Side-chain variation in a nanobody modeled against a Cytophagales response regulator

The target was the response regulator containing CheY-like receiver, AAA-type ATPase, and DNA-binding domains, from Cytophagales.

Target sequence used: MNSFHSIILVDDDPINNLINRRLITRLNISPIVEEFLEAEKAIEKLRRLDKSLNTLIFLDINMPVMNGWDFLNHYILEFSERNDKIVVLSSSIDFQDRQRASEYKCVFGFIEKPLTPEKIKSIL

Starting nanobody (VHH), numbered sequentially along the chain: QLQLVESGGGLVQAGGSMRLSCAASGTYDVKIMGWHRQAPGKQRELVAKINDGLIYYDDSVKGRFTISRDNTKNTVYLQMNSLKVEDTAVYYCAAVAYDGGWRLYWGQGTQVTVSS

Modelled complex:
Amino acid sequence: MNSFHSIILVDDDPINNLINRRLITRLNISPIVEEFLEAEKAIEKLRRLDKSLNTLIFLDINMPVMNGWDFLNHYILEFSERNDKIVVLSSSIDFQDRQRASEYKCVFGFIEKPLTPEKIKSIL
Amino acid sequence: QLQLVESGGGLVQAGGSMRLSCAASGTYDVKIMGWHRQAPGKQRELVAKINDGLIYYDDSVKGRFTISRDNTKNTVYLQMNSLKVEDTAVYYCAAVAYDGGWRLYWGQGTQVTVSS
């Protein structure tokens, strides 16, 4: 058993979620891995989850309707008493995305896609 | 520092209506505003939030409460109709705004008491 109650994958591409689930399962960080295609659905899950049960959230930035930045703002408003670790995933090496992510205290890390075992280990 | 100034609370009979207001002071970039409440002996809980076309209501207030926002005044409103004794709580305005980082701000809280 690893240090998190569950791992949450938020990405509007189901293939990315599938690949990342397989990778994360092999790292044995948590027995529970949940995938969400929409940021709003991940928020609904967090609303139902006991706030004492912490999660590791891999959050893609580029999503329709509610993007990753929107997710972070909603997280701050609604879940200030939770202690989840949020890792922002970006397909760009753009310094501005990394800088913007750093302006969110709830953001634990920033990873350029693709996700790899080495990148995950480097932030944990 | 951003300050949230709440008004409109008080005592009301069950079945009545009340409107809360919350104005954000200053020239901050305010993304989301909303209302939480804390009933005696309970944890603070989200009641409603609004961010440009995205509105959420807790199931306990859906259909009775309406949140709205005047972006020109950075003011959020909560219209509370068909009030129940269970709605008795301290209501807190909340906002997420930029001030060297994205931060959560709270109002001072306003008491709403619904008598039977």
């Amino acid at each position: 058993m690893n240090s998190f109650h569950s791992i949450i994958l938020v990405d509007d591409d189901p293939i990315n979620n599938l690949i990342n689930r397989r990778l994360i399962t092999r790292l044995n960080i948590s027995p529970i891995v949940e995938e969400f295609l929409e940021a709003e659905k991940a928020i609904e899950k967090l609303r139902r989850l006991d706030k004492s049960l912490n999660t590791l959230i891999f959050l893609d930035i580029n999503m329709p309707v509610m993007n990753g930045w929107d997710f972070l703002n909603h997280y701050i408003l609604e879940f200030s008493e939770r202690n989840d670790k949020i890792v922002v995933l970006s397909s760009s090496i753009d310094f501005q995305d990394r800088q913007r992510a750093s302006e969110y205290k709830c953001v634990f890390g920033f990873i350029e896609k693709p996700l790899t075992p080495e990148k995950i280990k480097s932030i944990l | 520092q951003l300050q949230l100034v709440e008004s409109g609370g008080g005592l009301v009979q069950a079945g009545g209506s009340m409107r809360l207001s919350c104005a954000a002071s200053g020239t901050y970039d305010v993304k989301i505003m909303g209302w939480h409440r804390q009933a005696p002996g309970k944890q603070r809980e989200l009641v409603a939030k609004i961010n440009d076309g995205l509105i959420y209501y807790d199931d306990s207030v859906k259909g009775r409460f309406t949140i709205s926002r005047d972006n020109t005044k950075n003011t959020v409103y909560l219209q509370m109709n068909s009030l129940k004794v269970e709605d008795t709580a301290v209501y807190y305005c909340a906002a997420v705004a930029y001030d060297g980082g994205w931060r959560l701000y709270w109002g001072q809280g306003t008491q709403v008491t619904v008598s039977s």

All structures and outcomes described here came from computation rather than measurement.

Mutant 1. The modeled complex suggested that L54V+Y56R loosened binding relative to the starting design, which remained the current lead. In CDR2, Y56 had rested against target R47. Arginine still reached that residue but set one positive charge beside another, a plausible source of repulsion. Binder position 54 made no steady contact as leucine or valine, although its share in the loss was not isolated.

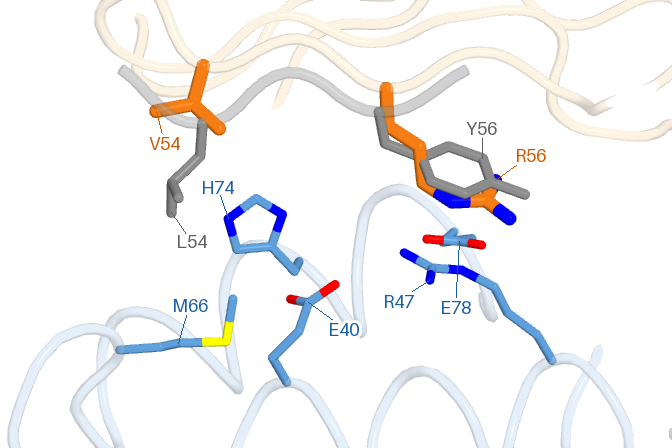
L54V+Y56R with target E40, R47, M66, H74 and E78, showing old side chains in gray, new ones in orange and target residues in blue. Each close-up shows one of several predicted models, with close polar atoms joined by dashes; some don't hold up in repeat predictions, and the text doesn't count them.

Mutant 2. Modeling suggested that, upon L54H+Y98F, the binder gained affinity, and this mutant became the current lead. H54 now brushed target V65 and H74. In CDR3, F98 stayed against target E103 without the hydrogen bond that tyrosine had made, so that bond appeared dispensable. Binder K31 also settled against target N73. Neither mutation could be credited alone.

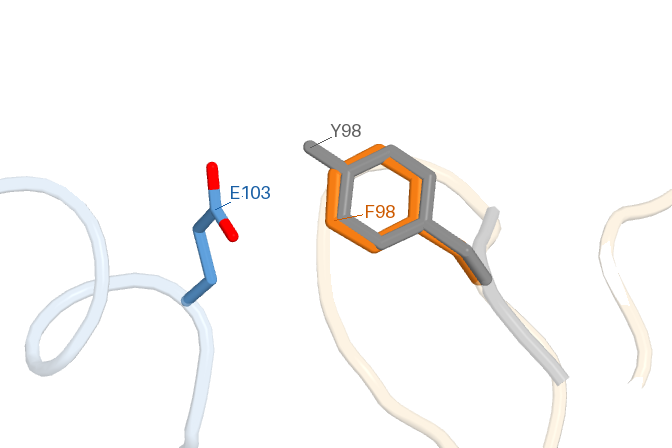
Y98F beside target E103.

Mutant 3. Carrying I32L, the binder was essentially unchanged in predicted binding, and the current lead was kept. In CDR1, I32 had lain across target helix residues N73, H74 and L77. Leucine kept H74 and L77 but not N73, which also lost binder K31 and met binder V96 instead. Similar size and hydrophobicity probably made the exchange tolerable.

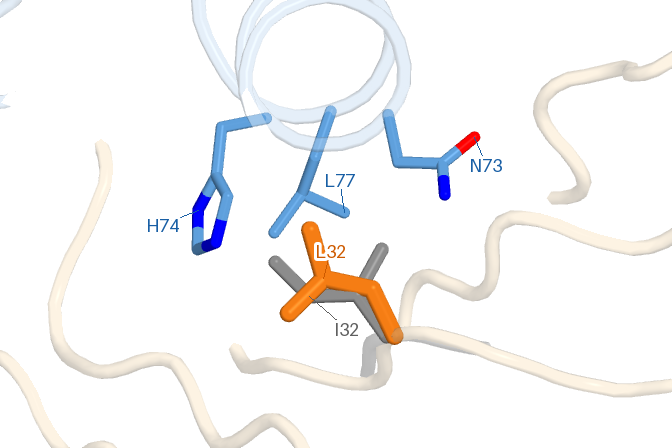
I32L with target N73, H74 and L77.

Mutant 4. For L104A, the computed verdict was an impaired binder relative to the current lead. The CDR3 leucine had packed against target L77, whereas alanine only grazed target I76. Target N73 again traded binder K31 for V96. Because that trade had been harmless in mutant 3, the missing hydrophobic contact between the leucines was the likelier cause.

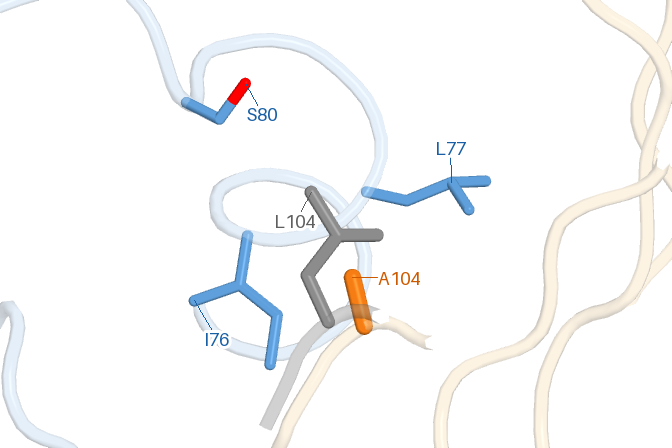
L104A with target I76, L77 and S80.

Mutant 5. Y56F, set against the current lead, was predicted to be equivalent and was not adopted. Phenylalanine lay against target R47 as tyrosine had. An aromatic ring offers a broad surface to an arginine side chain, and here the hydroxyl seemed to add little.

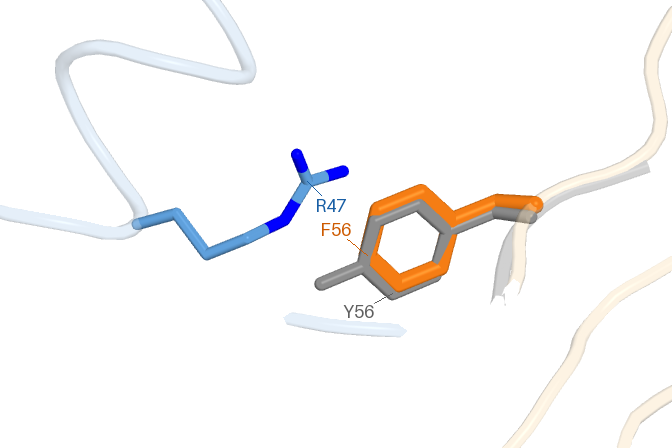
Y56F beside target R47.

Mutant 6. With G34Y introduced, predicted affinity fell far below that of the current lead. This CDR1 glycine had made no steady target contact, yet the mutant could not be placed reliably on the target. Since glycine has no side chain, it may have left space needed by the target helix bearing L77, which a tyrosine would obstruct.

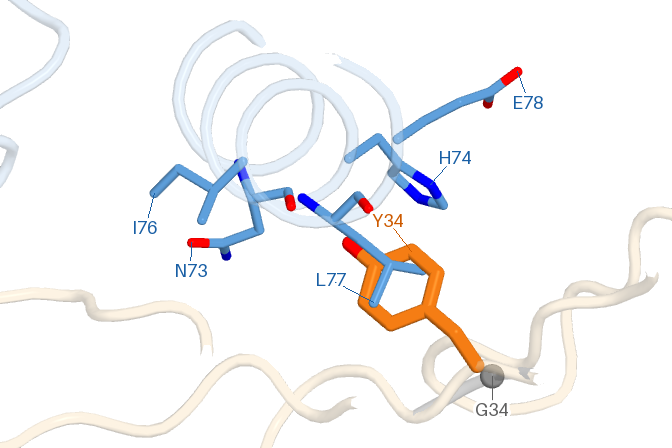
G34Y laid onto the earlier design's pose, with target N73, H74, I76, L77 and E78.

Mutant 7. The modeling suggested that V96Y+F98R greatly loosened binding compared with the current lead. In CDR3, V96 had fitted against target I76 and L77, and F98 against target E103. Although arginine might in principle pair with that glutamate, no dependable binding geometry emerged. Crowding by tyrosine was one possible cause, but the two mutations were not separated.

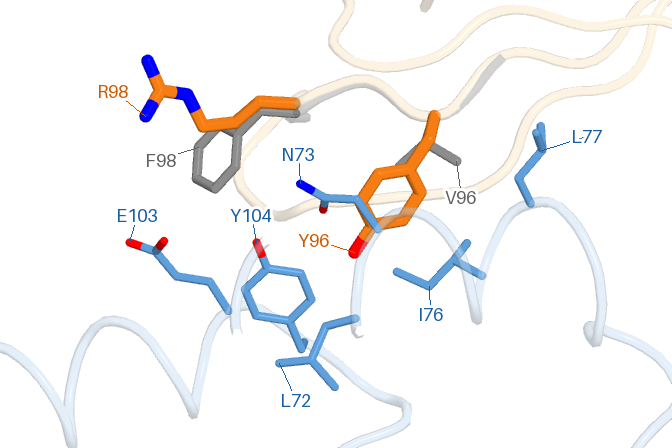
V96Y+F98R laid onto the earlier design's pose, with target residues including I76, L77, E103 and Y104.

Mutant 8. Upon V96L alone, the binder lost much of the current lead's modeled affinity. Valine's fit against target I76 and L77 gave way to an uncertain placement of the binder. Leucine is also hydrophobic and only one carbon larger, so the result pointed to a strict requirement for size or branching.

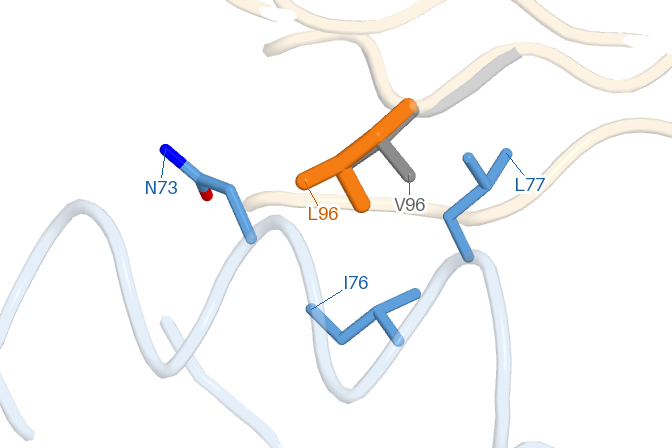
V96L laid onto the earlier design's pose, with target N73, I76 and L77.

Mutant 9. Carrying G53V, the binder was improved in predicted binding and replaced the current lead. Neither glycine nor valine at this CDR2 position touched the target consistently, so the contacts did not explain the gain. Valine allows fewer backbone conformations and may have steadied the loop.

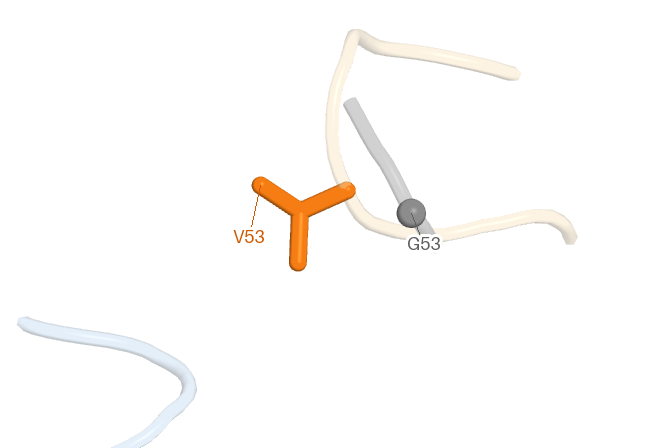
G53V, with no target residue close enough to be drawn.

Mutant 10. For N51S, the computed verdict was an improved binder, which became the current lead. Serine preserved the hydrogen bond that asparagine had made to target H74, while its CDR2 neighbors changed partners. V53 came to rest on target D70, and H54 left target V65 to lie against E40 and H74. The shorter side chain may have let the loop seat more closely without sacrificing its polar anchor.

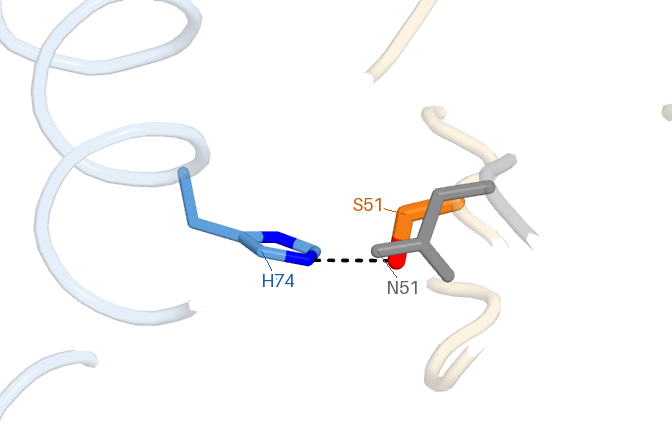
N51S beside target H74.

Mutant 11. A94W, compared with the current lead, was predicted to bind far more weakly. Alanine, at the base of CDR3, had only skimmed target L77, and the tryptophan mutant yielded no trustworthy arrangement of the complex. That light contact probably marked a gap too narrow for an indole ring.

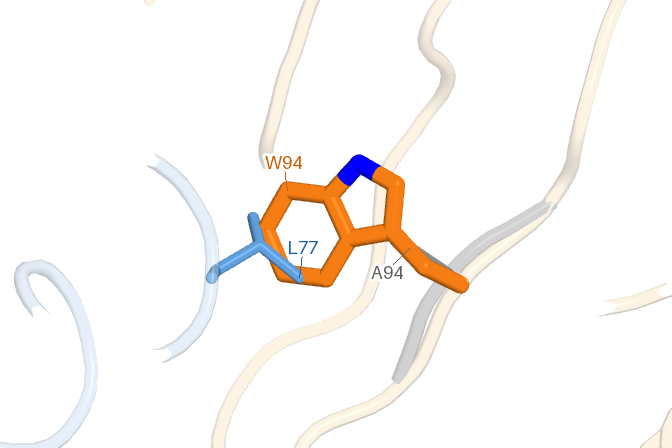
A94W laid onto the earlier design's pose, with target L77.

Mutant 12. With Y56W+V96F introduced, computed affinity fell steeply from that of the current lead. Binder Y56 had met target R47, and binder V96 target I76 and L77, but the mutant's contacts could not be assigned with confidence. The earlier V96L result made phenylalanine the stronger suspect, leaving the effect of tryptophan unknown.

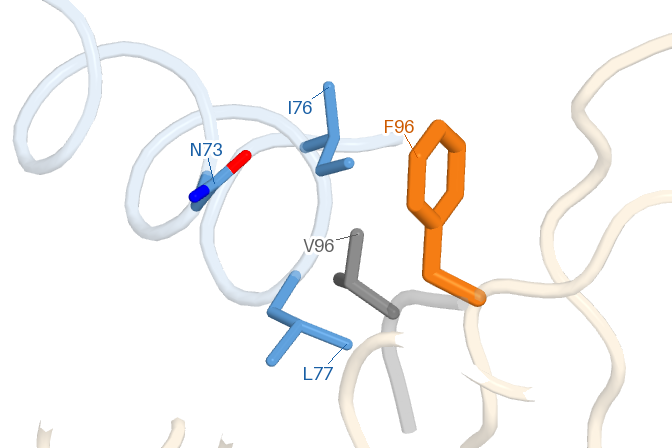
V96F with target N73, I76 and L77.

Mutant 13. The modeled complex suggested that V96L, now made in the current lead containing S51 and V53, again loosened binding severely. This time the contacts could be read. Leucine lay against target N73 and I76 but no longer L77, and the hydrogen bond from framework Q43 to target K51 disappeared. The longer side chain may have shifted the binder enough to disturb another part of the interface.

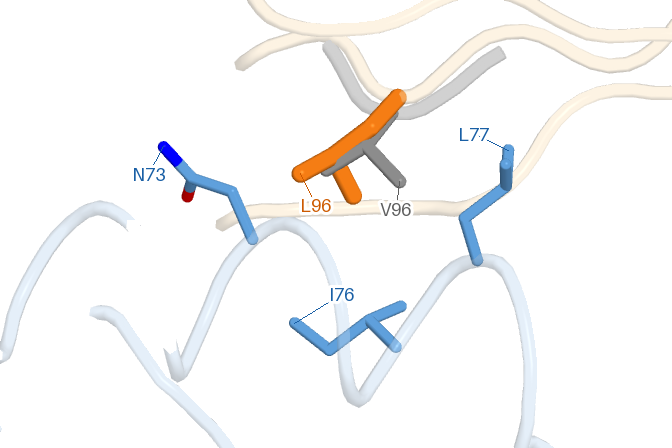
V96L with target N73, I76 and L77.

Mutant 14. For G34K+Y56E, the predicted verdict was a binder greatly impaired relative to the current lead. In that lead, G34 lightly touched target L77 and Y56 leaned on target R47; the mutant had no well-defined placement. Glutamate could have complemented the arginine's charge, but any benefit may have been overwhelmed by forcing a long, charged lysine toward the hydrophobic leucine.

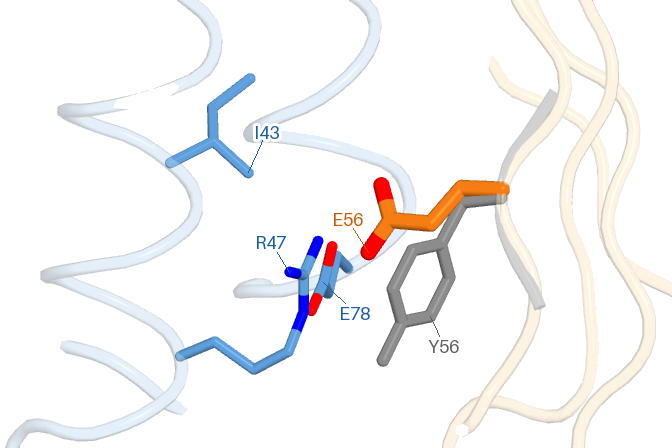
Y56E laid onto the earlier design's pose, with target I43, R47 and E78.

Mutant 15. G34Y+H54W, against the current lead, was far weaker in modeled binding. Binder H54 had nestled among target E40, M66 and H74, with binder G34 just reaching target L77, and no reliable complex was obtained after the change. G34Y had been very damaging by itself, so this result said little about tryptophan at position 54.

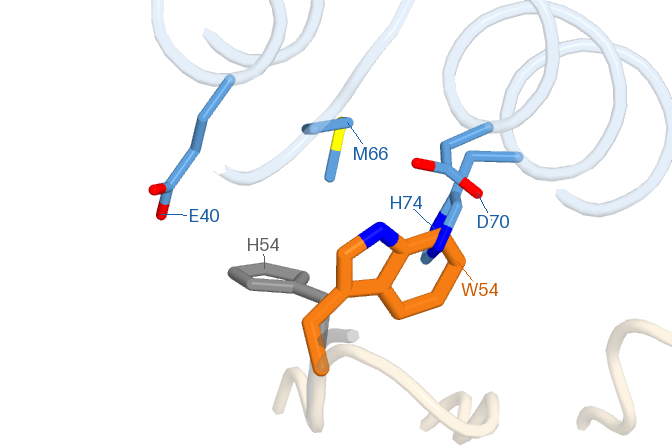
H54W laid onto the earlier design's pose, with target E40, M66, D70 and H74.

Mutant 16. With V53N introduced, predicted affinity held about steady, and the current lead stood. Valine's contact with target D70 was replaced by a hydrogen bond from asparagine to the backbone of target V65, while binder S51 lost its bond to target H74. These changes may have roughly canceled, allowing either a polar or a nonpolar residue here.

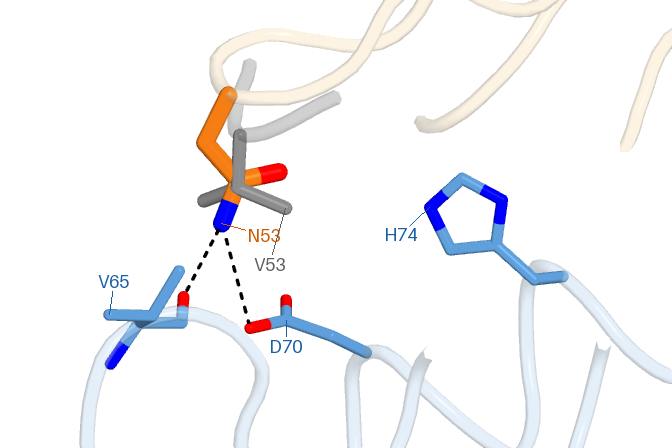
V53N with target V65, D70 and H74.

Mutant 17. The modeled complex suggested that G34N sharply loosened binding versus the current lead. Asparagine pressed against target L77, which glycine had scarcely reached. However, binder I32 lost its own contact with L77, and binder Q43 its hydrogen bond to target K51. Even a modest polar side chain here appeared to displace better interactions than it supplied.

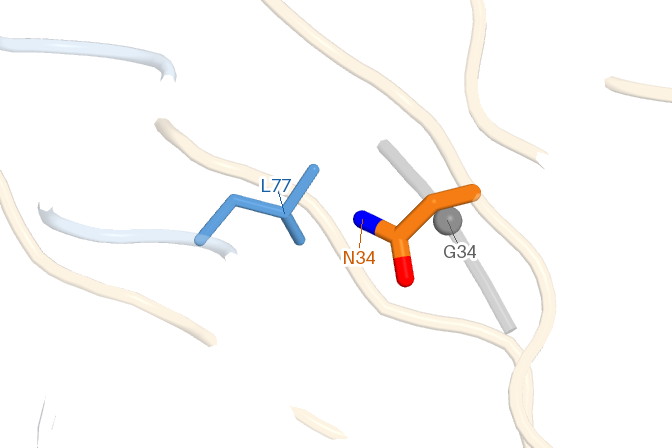
G34N beside target L77.

Mutant 18. Modeling suggested that, upon R103N, the binder retained roughly the affinity of the current lead, and the mutation was not carried forward. The CDR3 arginine had been close to the similarly charged target K105, which asparagine touched only faintly. Removing the charge brought no evident gain, perhaps because repulsion at this target loop was already softened by water or flexibility.

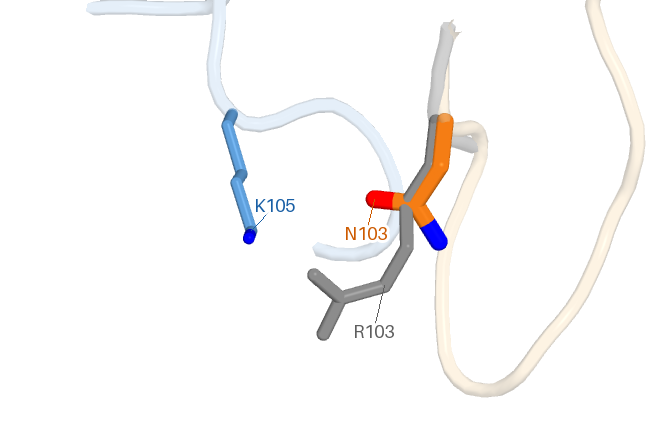
R103N beside target K105.

The best design overall was mutant 10, which carried N51S+G53V+L54H+Y98F. It had a confidently modeled interface and was predicted to bind far better than the starting design.

Final sequence: QLQLVESGGGLVQAGGSMRLSCAASGTYDVKIMGWHRQAPGKQRELVAKISDVHIYYDDSVKGRFTISRDNTKNTVYLQMNSLKVEDTAVYYCAAVAFDGGWRLYWGQGTQVTVSS

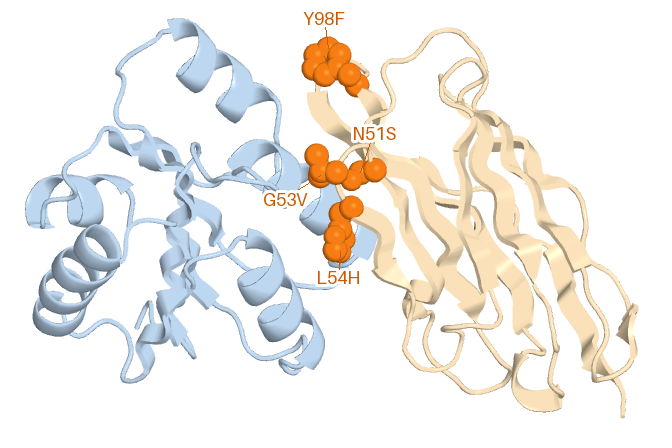
The whole final complex, with the target in pale blue, the binder in pale orange and the side chains that differ from the start as orange spheres.

Taken together, the predictions favored a close hydrophobic fit around target L77 and its helical neighbors. On the binder, this meant isoleucine or leucine at 32, valine at 96 and leucine rather than alanine at 104, with glycine at 34 and alanine at 94 apparently leaving room for the helix. Polar contacts surrounded this core: binder H36 bonded to the backbone of target L77, binder Q43 to target K51, binder K49 to target H74 and E78, and the backbone of binder W102 to that of target E103. These four binder residues were never varied, so their importance was inferred from the structure alone.

In CDR2, the models preferred serine at 51 to bond with target H74, valine or asparagine over glycine at 53, and tyrosine or phenylalanine at 56 against target R47. Binder H54 and F98 were favored as a pair. The predictions argued tentatively against a positive charge at binder position 56, and most strongly against added bulk at 34, 94 or 96, where every mutant with a larger side chain was expected to bind far more weakly.